User: The target is a bacterial BFN domain-containing protein.

Target sequence: MYKEAKYITTIPGNDRKTAYLLCKNPKILVPMELKDESNFFYPDLCTIFRHILTTLRAEVVSSKIYKLQDGAFYTYLTLKQERKFTDINIPPVVALKICRMLDTPIFIDEKIIKNLGFFVSREMIENALKDSTKDH

Starting nanobody, numbered sequentially along the chain: QVQLVESGGGLVQPGRSLRLSCAASGYDFSTRTMAWYRQAPGKQRELVASITSRGSASYADSVKGRFTISRDNGKNTVYLQMNSLKPEDTAVYYCNVFASPYWGQGTQVTVSS

Predicted structure:
């Protein structure tokens, strides 16, 4: 159904960016090619979202990447207020930022992992990304 | 547009060797990490070997000591030397820029007695 993943990094390209998510046991790296949404939001909107959550006594529990359709990824956050859980659809770029900021788990549908993922070792990830981490 | 053409696959007996080649075009080959992947029917694709633009290579544990990745930046070509082949190595082999979602047709390697 779903596997937990860690958001590793996003590597820029000319037209598109690729986010890398790592599932464990076994290690599977999932590349998520994202449309350029760098101009989507103020950086402050995530901070405002945190303040809204605090005011409402709510918290982000997790996010789920639940569908890939026509090259676009679909994601929702799960919020908890008291004992009630609510899911909110949000763009994947925003979900990755929120989950990194709040240190909450990210889950990926196993069908997406099977389609896009590949088995790796930590050594291979580190070696393969050396070229991508250099400034150009 | 990125183009990747794999070749050199075939049917071989266990213990034999094959050398795969990958001709690449449509991007700046000399600056990118290149990789070989494999996928058996019904299984998850696996990264087999990678090589950075400066020639630093790494391998999956299942192939260390048996496979060697190399590159020729003058020819925009990546190679996979596969020695001591085992039935478990049977798969379609793909080359690609590391973690690119665009795949060629691959080349079939079958190791059987």
């Amino acid at each position: 159904m779903y596997k937990e993943a860690k958001y590793i990094t996003t590597i820029p390209g000319n037209d598109r960016k690729t986010a890398y998510l790592l599932c464990k046991n076994p290690k599977i790296l999932v590349p998520m090619e994202l449309k350029d949404e760098s101009n989507f939001f103020y950086p402050d909107l995530c901070t405002i979202f945190r303040h809204i959550l605090t005011t409402l006594r709510a918290e982000v529990v997790s996010s789920k990447i639940y569908k890939l359709q026509d090259g676009a990824f679909y994601t929702y956050l799960t919020l908890k207020q008291e004992r009630k859980f609510t899911d909110i659809n949000i763009p994947p770029v925003v979900a990755l930022k929120i989950c990194r900021m709040l240190d909450t788990p990210i889950f990926i549908d196993e069908k997406i992992i099977k389609n896009l993922g590949f088995f790796v070792s930590r050594e291979m990830i580190e070696n393969a990304l050396k070229d991508s981490t250099k400034d150009h | 547009q990125v183009q990747l053409v794999e070749s050199g696959g075939g049917l071989v007996q266990p213990g034999r060797s094959l050398r795969l080649s990958c001709a690449a075009s449509g991007y700046d080959f000399s600056t990118r990490t290149m990789a070989w992947y494999r996928q058996a029917p019904g299984k998850q694709r696996e990264l087999v070997a990678s090589i950075t633009s400066r020639g630093s290579a790494s391998y999956a544990d299942s192939v260390k000591g048996r496979f060697t990745i190399s590159r020729d930046n003058g020819k925009n070509t990546v190679y996979l030397q596969m020695n001591s082949l085992k039935p478990e190595d049977t798969a379609v082999y793909y080359c690609n820029v590391f973690a690119s979602p665009y795949w060629g047709q691959g080349t079939q390697v079958t190791v059987s007695s």

Model: All structures and outcomes here come from computed predictions rather than measurements.

User: The first candidate makes A99G and P101N in the binder's CDR3, where A99 rests against target Y20 and P101 against target E33. What happens?

Model: Predicted binding is greatly reduced. No reliable pose emerges, so contacts cannot explain the loss. Adding glycine while removing proline may loosen the loop in this design.

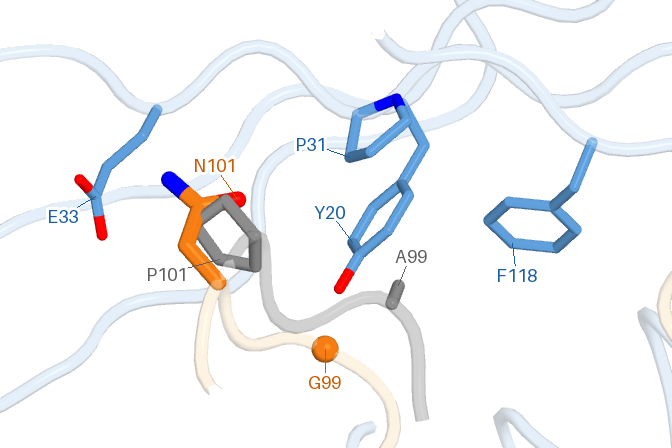
A99G and P101N laid onto the earlier pose near target Y20, P31, E33 and F118, with old side chains gray, new ones orange and target residues blue. Here and below, any dashes link polar atoms that lie close in one sampled model; a bond that most other predictions lack is treated as absent in the text.

User: What about A99G alone, removing the methyl group that meets target Y20?

Model: Predicted binding is essentially unchanged, and the starting design stays. G99 only grazes target T18, Y20 and P31, so the methyl seems dispensable.

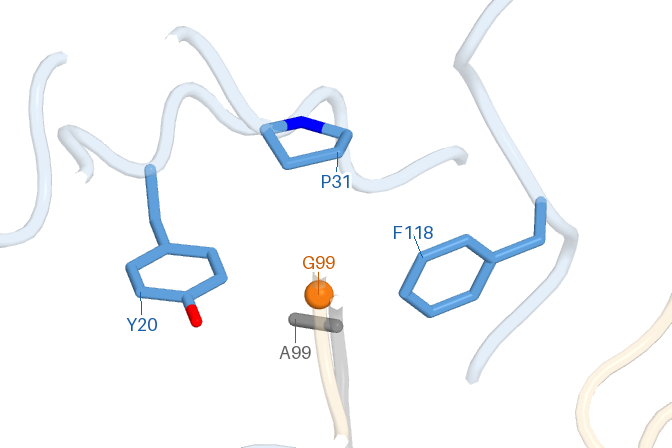
A99G beside target Y20, P31 and F118.

User: Next come S58A and Y102G. In CDR2, S58 lies against target M124 and N127; in CDR3, Y102 hydrogen-bonds to target E33.

Model: Predicted binding is improved, making this the best design so far. A58 keeps both neighbours, while G102 has no lasting target contact. Alanine may suit the nonpolar methionine, or CDR3 may settle better without tyrosine, but neither substitution is isolated.

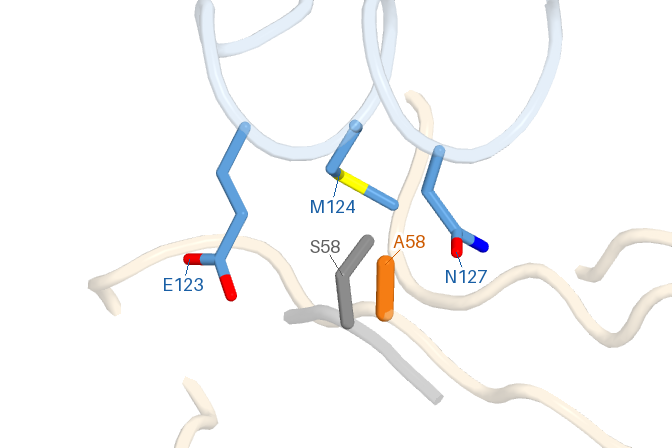
S58A beside target E123, M124 and N127.

User: How do A58S and P101N fare on that design? Binder A58 touches target M124 and N127, and binder P101 touches target E33.

Model: They leave predicted binding about the same and are not kept. S58 has the same partners, N101 meets target L116, and binder A99 gains contact with target P31. Either small side chain seems acceptable at 58.

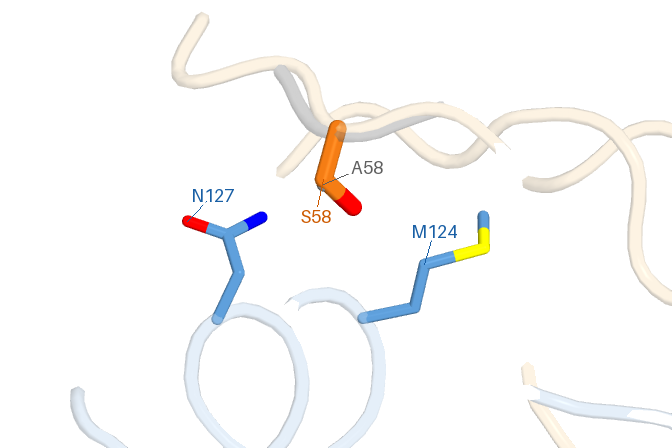
A58S beside target M124 and N127.

User: And A57I with F98S? A57 in CDR2 brushes target N127, while F98 in CDR3 nestles among target L29, F118 and A128.

Model: Predicted binding is sharply reduced, with no dependable pose. Serine probably cannot fill the hydrophobic space the ring occupied, though A57I may contribute.

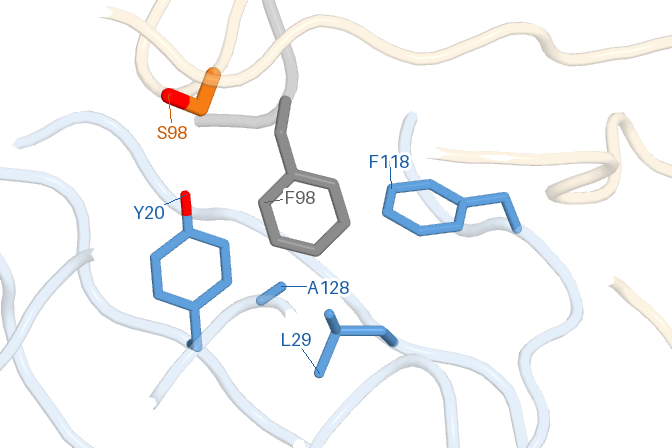
F98S laid onto the earlier pose, with target Y20, L29, F118 and A128.

User: What of A58L and Y59V in CDR2? A58 sits against target M124 and N127, and Y59 just reaches that methionine.

Model: This pair reduces predicted binding, and the binder cannot be placed with confidence. Leucine may be too bulky against the target helix, but losing the tyrosine could also matter.

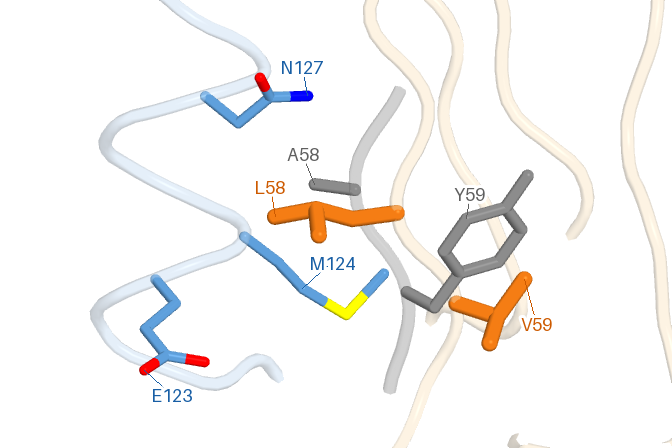
A58L and Y59V beside target E123, M124 and N127.

User: Another candidate combines T31S, S50A, Y59W and F98P. Binder T31 grazes target D135, S50 grazes target M124 and N127, and Y59 grazes target M124. F98 fits against target L29, F118 and A128.

Model: Predicted binding is greatly reduced, and no trustworthy pose results. Proline removes the aromatic ring and constrains the CDR3 backbone, making F98P a plausible but unproven cause.

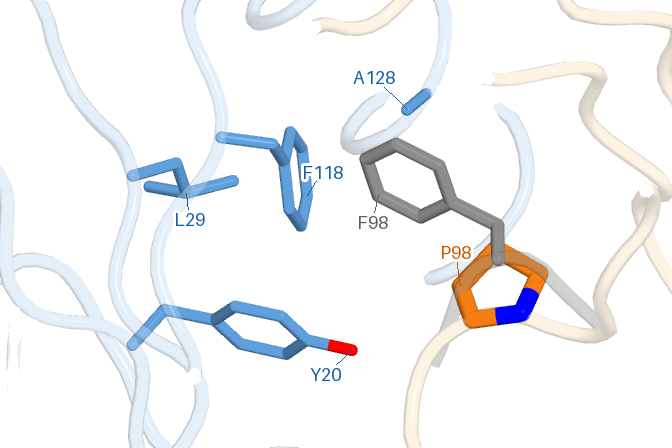
F98P laid onto the earlier pose, with target Y20, L29, F118 and A128.

User: What do T33L and Y59S do? T33 in CDR1 hydrogen-bonds to target D131, and binder Y59 lightly touches target M124.

Model: They reduce predicted binding. L33 leans on target A128 and D131, S59 skims target E123 and M124, and binder F98 gains target Y20. Replacing a hydroxyl with hydrocarbon beside a carboxylate is probably costly, although Y59S may share the blame.

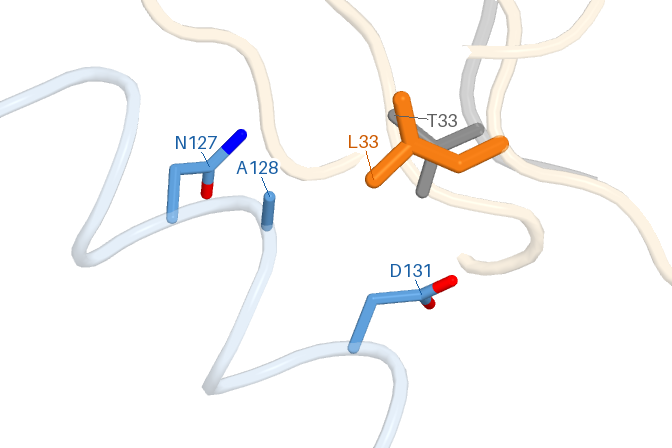
T33L beside target N127, A128 and D131.

User: Now take M34R, S53I, A58S and A99G. M34 in CDR1 has no stable target contact, and S53 in CDR2 hydrogen-bonds to target D131 through backbone and side chain. A58 meets target M124 and N127, and A99 meets target Y20.

Model: Predicted binding is improved, and all four carry forward. R34 still lacks a steady partner, I53 only brushes target D131, S58 rests on target N127, and G99 skims target Y20, P31 and F118. Target D131 also loses its bond to binder T33, but gains one to binder T52 and contact with binder R54. Binder S56 now bonds to target K130. This rearranged polar network may explain the gain, which belongs to the four together.

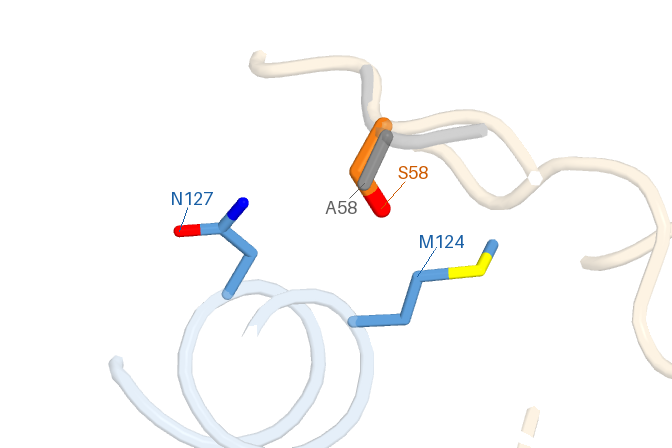
A58S beside target M124 and N127.

User: What follows from Y27D, S56L, S58L and F98M? Y27 in CDR1 has no steady partner, S56 bonds to target K130, and S58 touches target N127. F98 contacts target Y20, L29, F118, A128 and L129.

Model: A large reduction in predicted binding, without a reliable pose. Losing two small polar side chains and the aromatic ring could each hurt, and their effects cannot be separated.

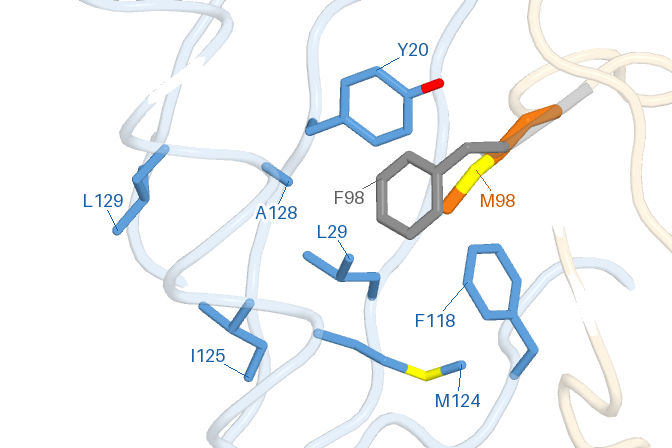
F98M among target Y20, L29, F118, M124, I125, A128 and L129.

User: How about Y27H and G99S? Binder Y27 has no persistent contact, and binder G99 skims target Y20, P31 and F118.

Model: Predicted binding is reduced. H27 grazes target N14, and S99 makes a backbone hydrogen bond to target T18. Binder R45 and R54 also gain bonds, to target N115 and D131 respectively. These added contacts do not explain the decline.

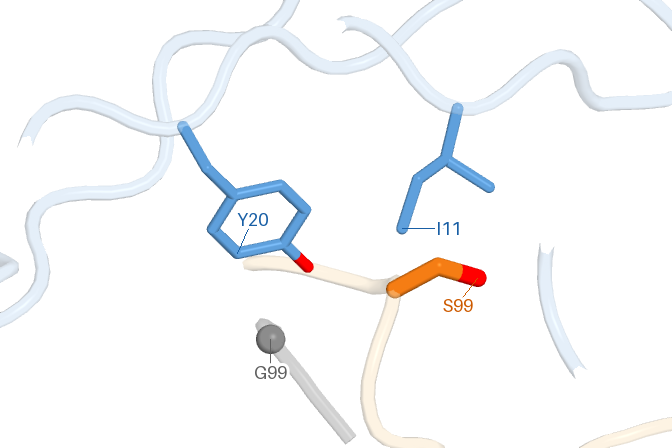
G99S near target I11 and Y20, with the old binder laid onto the new pose.

User: What does F98L do alone? The binder's ring sits among target Y20, L29, F118, A128 and L129.

Model: It greatly reduces predicted binding and leaves no convincing pose. Here the loss traces to position 98 itself. Leucine is also hydrophobic, so the site probably needs phenylalanine's size and flat shape, which suit the target's neighbouring aromatic rings.

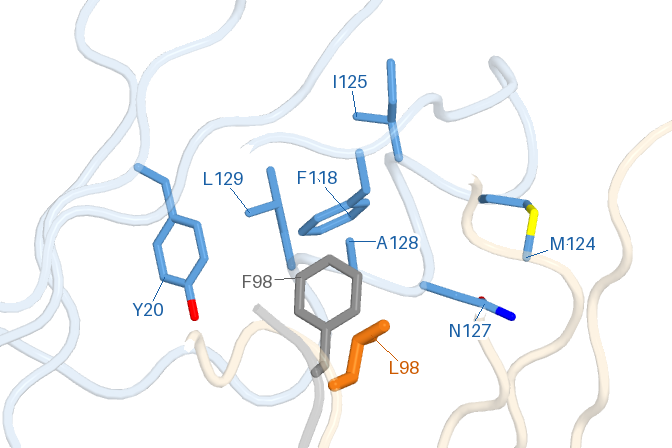
F98L among target Y20, F118, M124, I125, N127, A128 and L129.

User: Consider T52G, I53K, R54K and F98Y. Binder T52 bonds to target D131, which binder I53 brushes and binder R54 lies against. F98 occupies the same hydrophobic patch.

Model: Predicted binding is strongly reduced, and the pose is uncertain. Tyrosine may push a hydroxyl into nonpolar surroundings, while glycine removes a bonding side chain from CDR2. This candidate cannot distinguish those explanations.

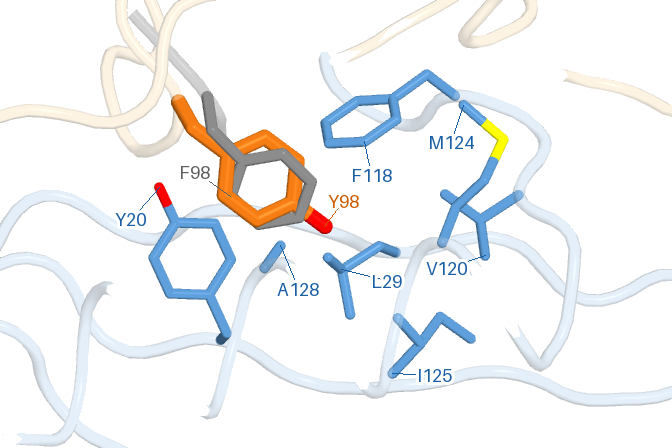
F98Y among target Y20, L29, F118, V120, M124, I125 and A128.

User: What about S100R and P101N in CDR3? S100 barely reaches target E33, and P101 now rests on target L116.

Model: With these, predicted binding is improved, giving a new best design so far. R100 still only grazes target E33. N101 hydrogen-bonds to the backbone of target P31, bonds through its own backbone to target E33, and lies against target E33 and L116. Asparagine offers donors that proline lacks, which may help here. Yet the earlier candidates containing P101N brought no gain, so any benefit seems to depend on the surrounding sequence, possibly including R100.

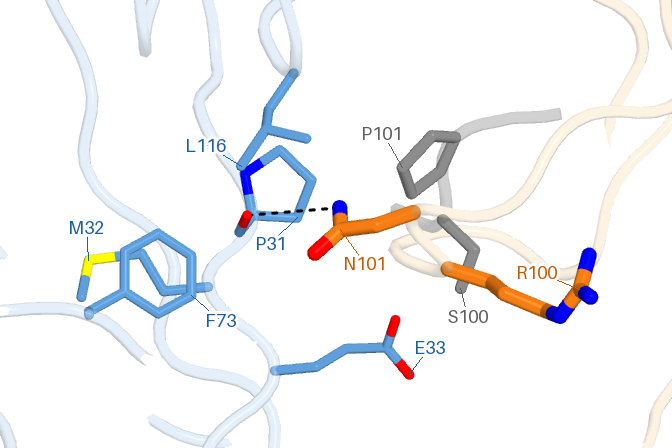
P101N and S100R beside target P31, M32, E33, F73 and L116.

User: Does R100K matter, given that arginine's light contact with target E33?

Model: Predicted binding is effectively unchanged, so R100 stays. Lysine touches the glutamate just as lightly, suggesting that either positive side chain serves.

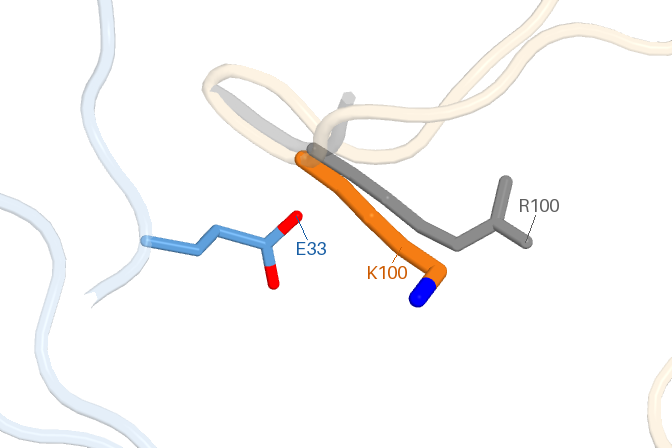
R100K beside target E33.

User: And S50D with A57T in CDR2? S50 skims target M124, N127 and A128, and A57 skims target N127.

Model: Predicted binding is greatly reduced. D50 bonds to target N127 and presses on target A128, T57 still grazes target N127, and binder F98 loses target L29. Burying a charge beside the hydrophobic patch may cost more than the new bond returns, though A57T is not ruled out.

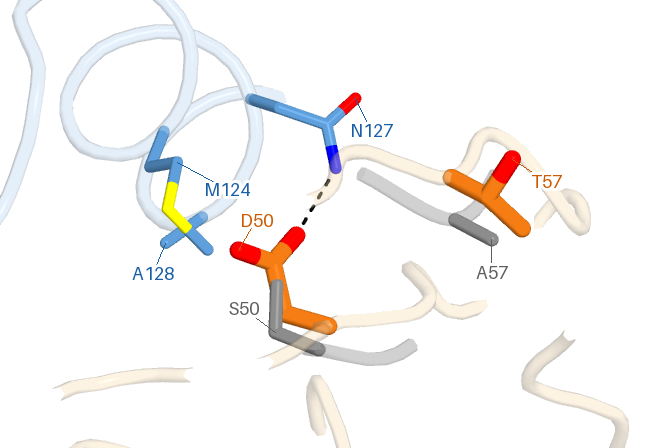
S50D and A57T beside target M124, N127 and A128.

User: What happens with Y27S and G99L? Binder Y27 now hydrogen-bonds to target N14, while binder G99 brushes target T18, Y20, P31 and E33.

Model: Together they sharply reduce predicted binding. S27 has no stable partner. L99 lies against target I11 and Y20, and the backbones of binder L99 and R100 bond to that tyrosine. However, binder F98 loses target Y20, and binder T33 and S56 lose their bonds to target A128 and K130. Leucine may win its contacts by displacing more useful ones, although Y27S could contribute.

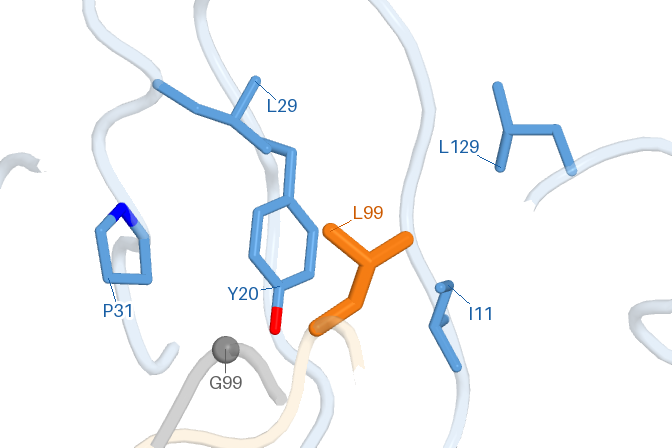
G99L among target I11, Y20, L29, P31 and L129.

User: How does D28T fare? In CDR1, D28 makes no lasting target contact.

Model: Predicted binding is improved, and the substitution is kept. T28 has no steady partner either. Elsewhere, binder R45 and N101 gain bonds to the backbones of target N115 and E33 respectively, and binder R100 settles against that glutamate, while binder Y27 loses its bond to target N14. The effect appears indirect, and local contacts do not explain it.

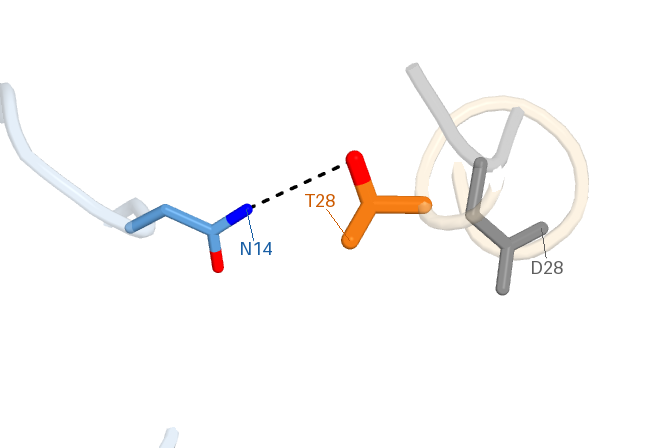
D28T with target N14.

User: Which design is best overall, and what does this target want from a binder?

Model: The overall best is: QVQLVESGGGLVQPGRSLRLSCAASGYTFSTRTRAWYRQAPGKQRELVASITIRGSASYADSVKGRFTISRDNGKNTVYLQMNSLKPEDTAVYYCNVFGRNGWGQGTQVTVSS

It carries D28T, M34R, S53I, A99G, S100R, P101N and Y102G. Predicted binding is greatly improved over the start, with moderate confidence in the modelled interface.

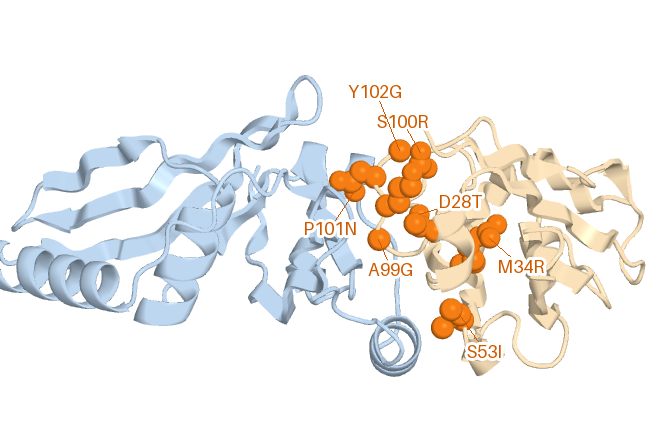
The whole final complex, with the target pale blue, the binder pale orange and side chains that differ from the start as orange spheres.

The predictions most clearly favor phenylalanine at binder position 98, among target Y20, L29, F118, A128 and L129. The binder's framework residues Y37, Q44, R45, E46 and L47 hold the target loop around F118 and F119 through packing and backbone hydrogen bonds, though no candidate varies them.

Along target N127 to D131, the favored pattern is small hydrogen-bonding side chains at binder 33, 52 and 56, with serine or alanine at 58. In CDR3, it is glycine or alanine at 99, and arginine or lysine at 100 together with asparagine at 101, facing target E33.

The predictions argue against replacing F98 and, less certainly because those substitutions come in combinations, against aspartate at binder 50 or leucine at 33, 58 or 99. They favor preserving the aromatic anchor and its polar surroundings over adding contacts at their expense.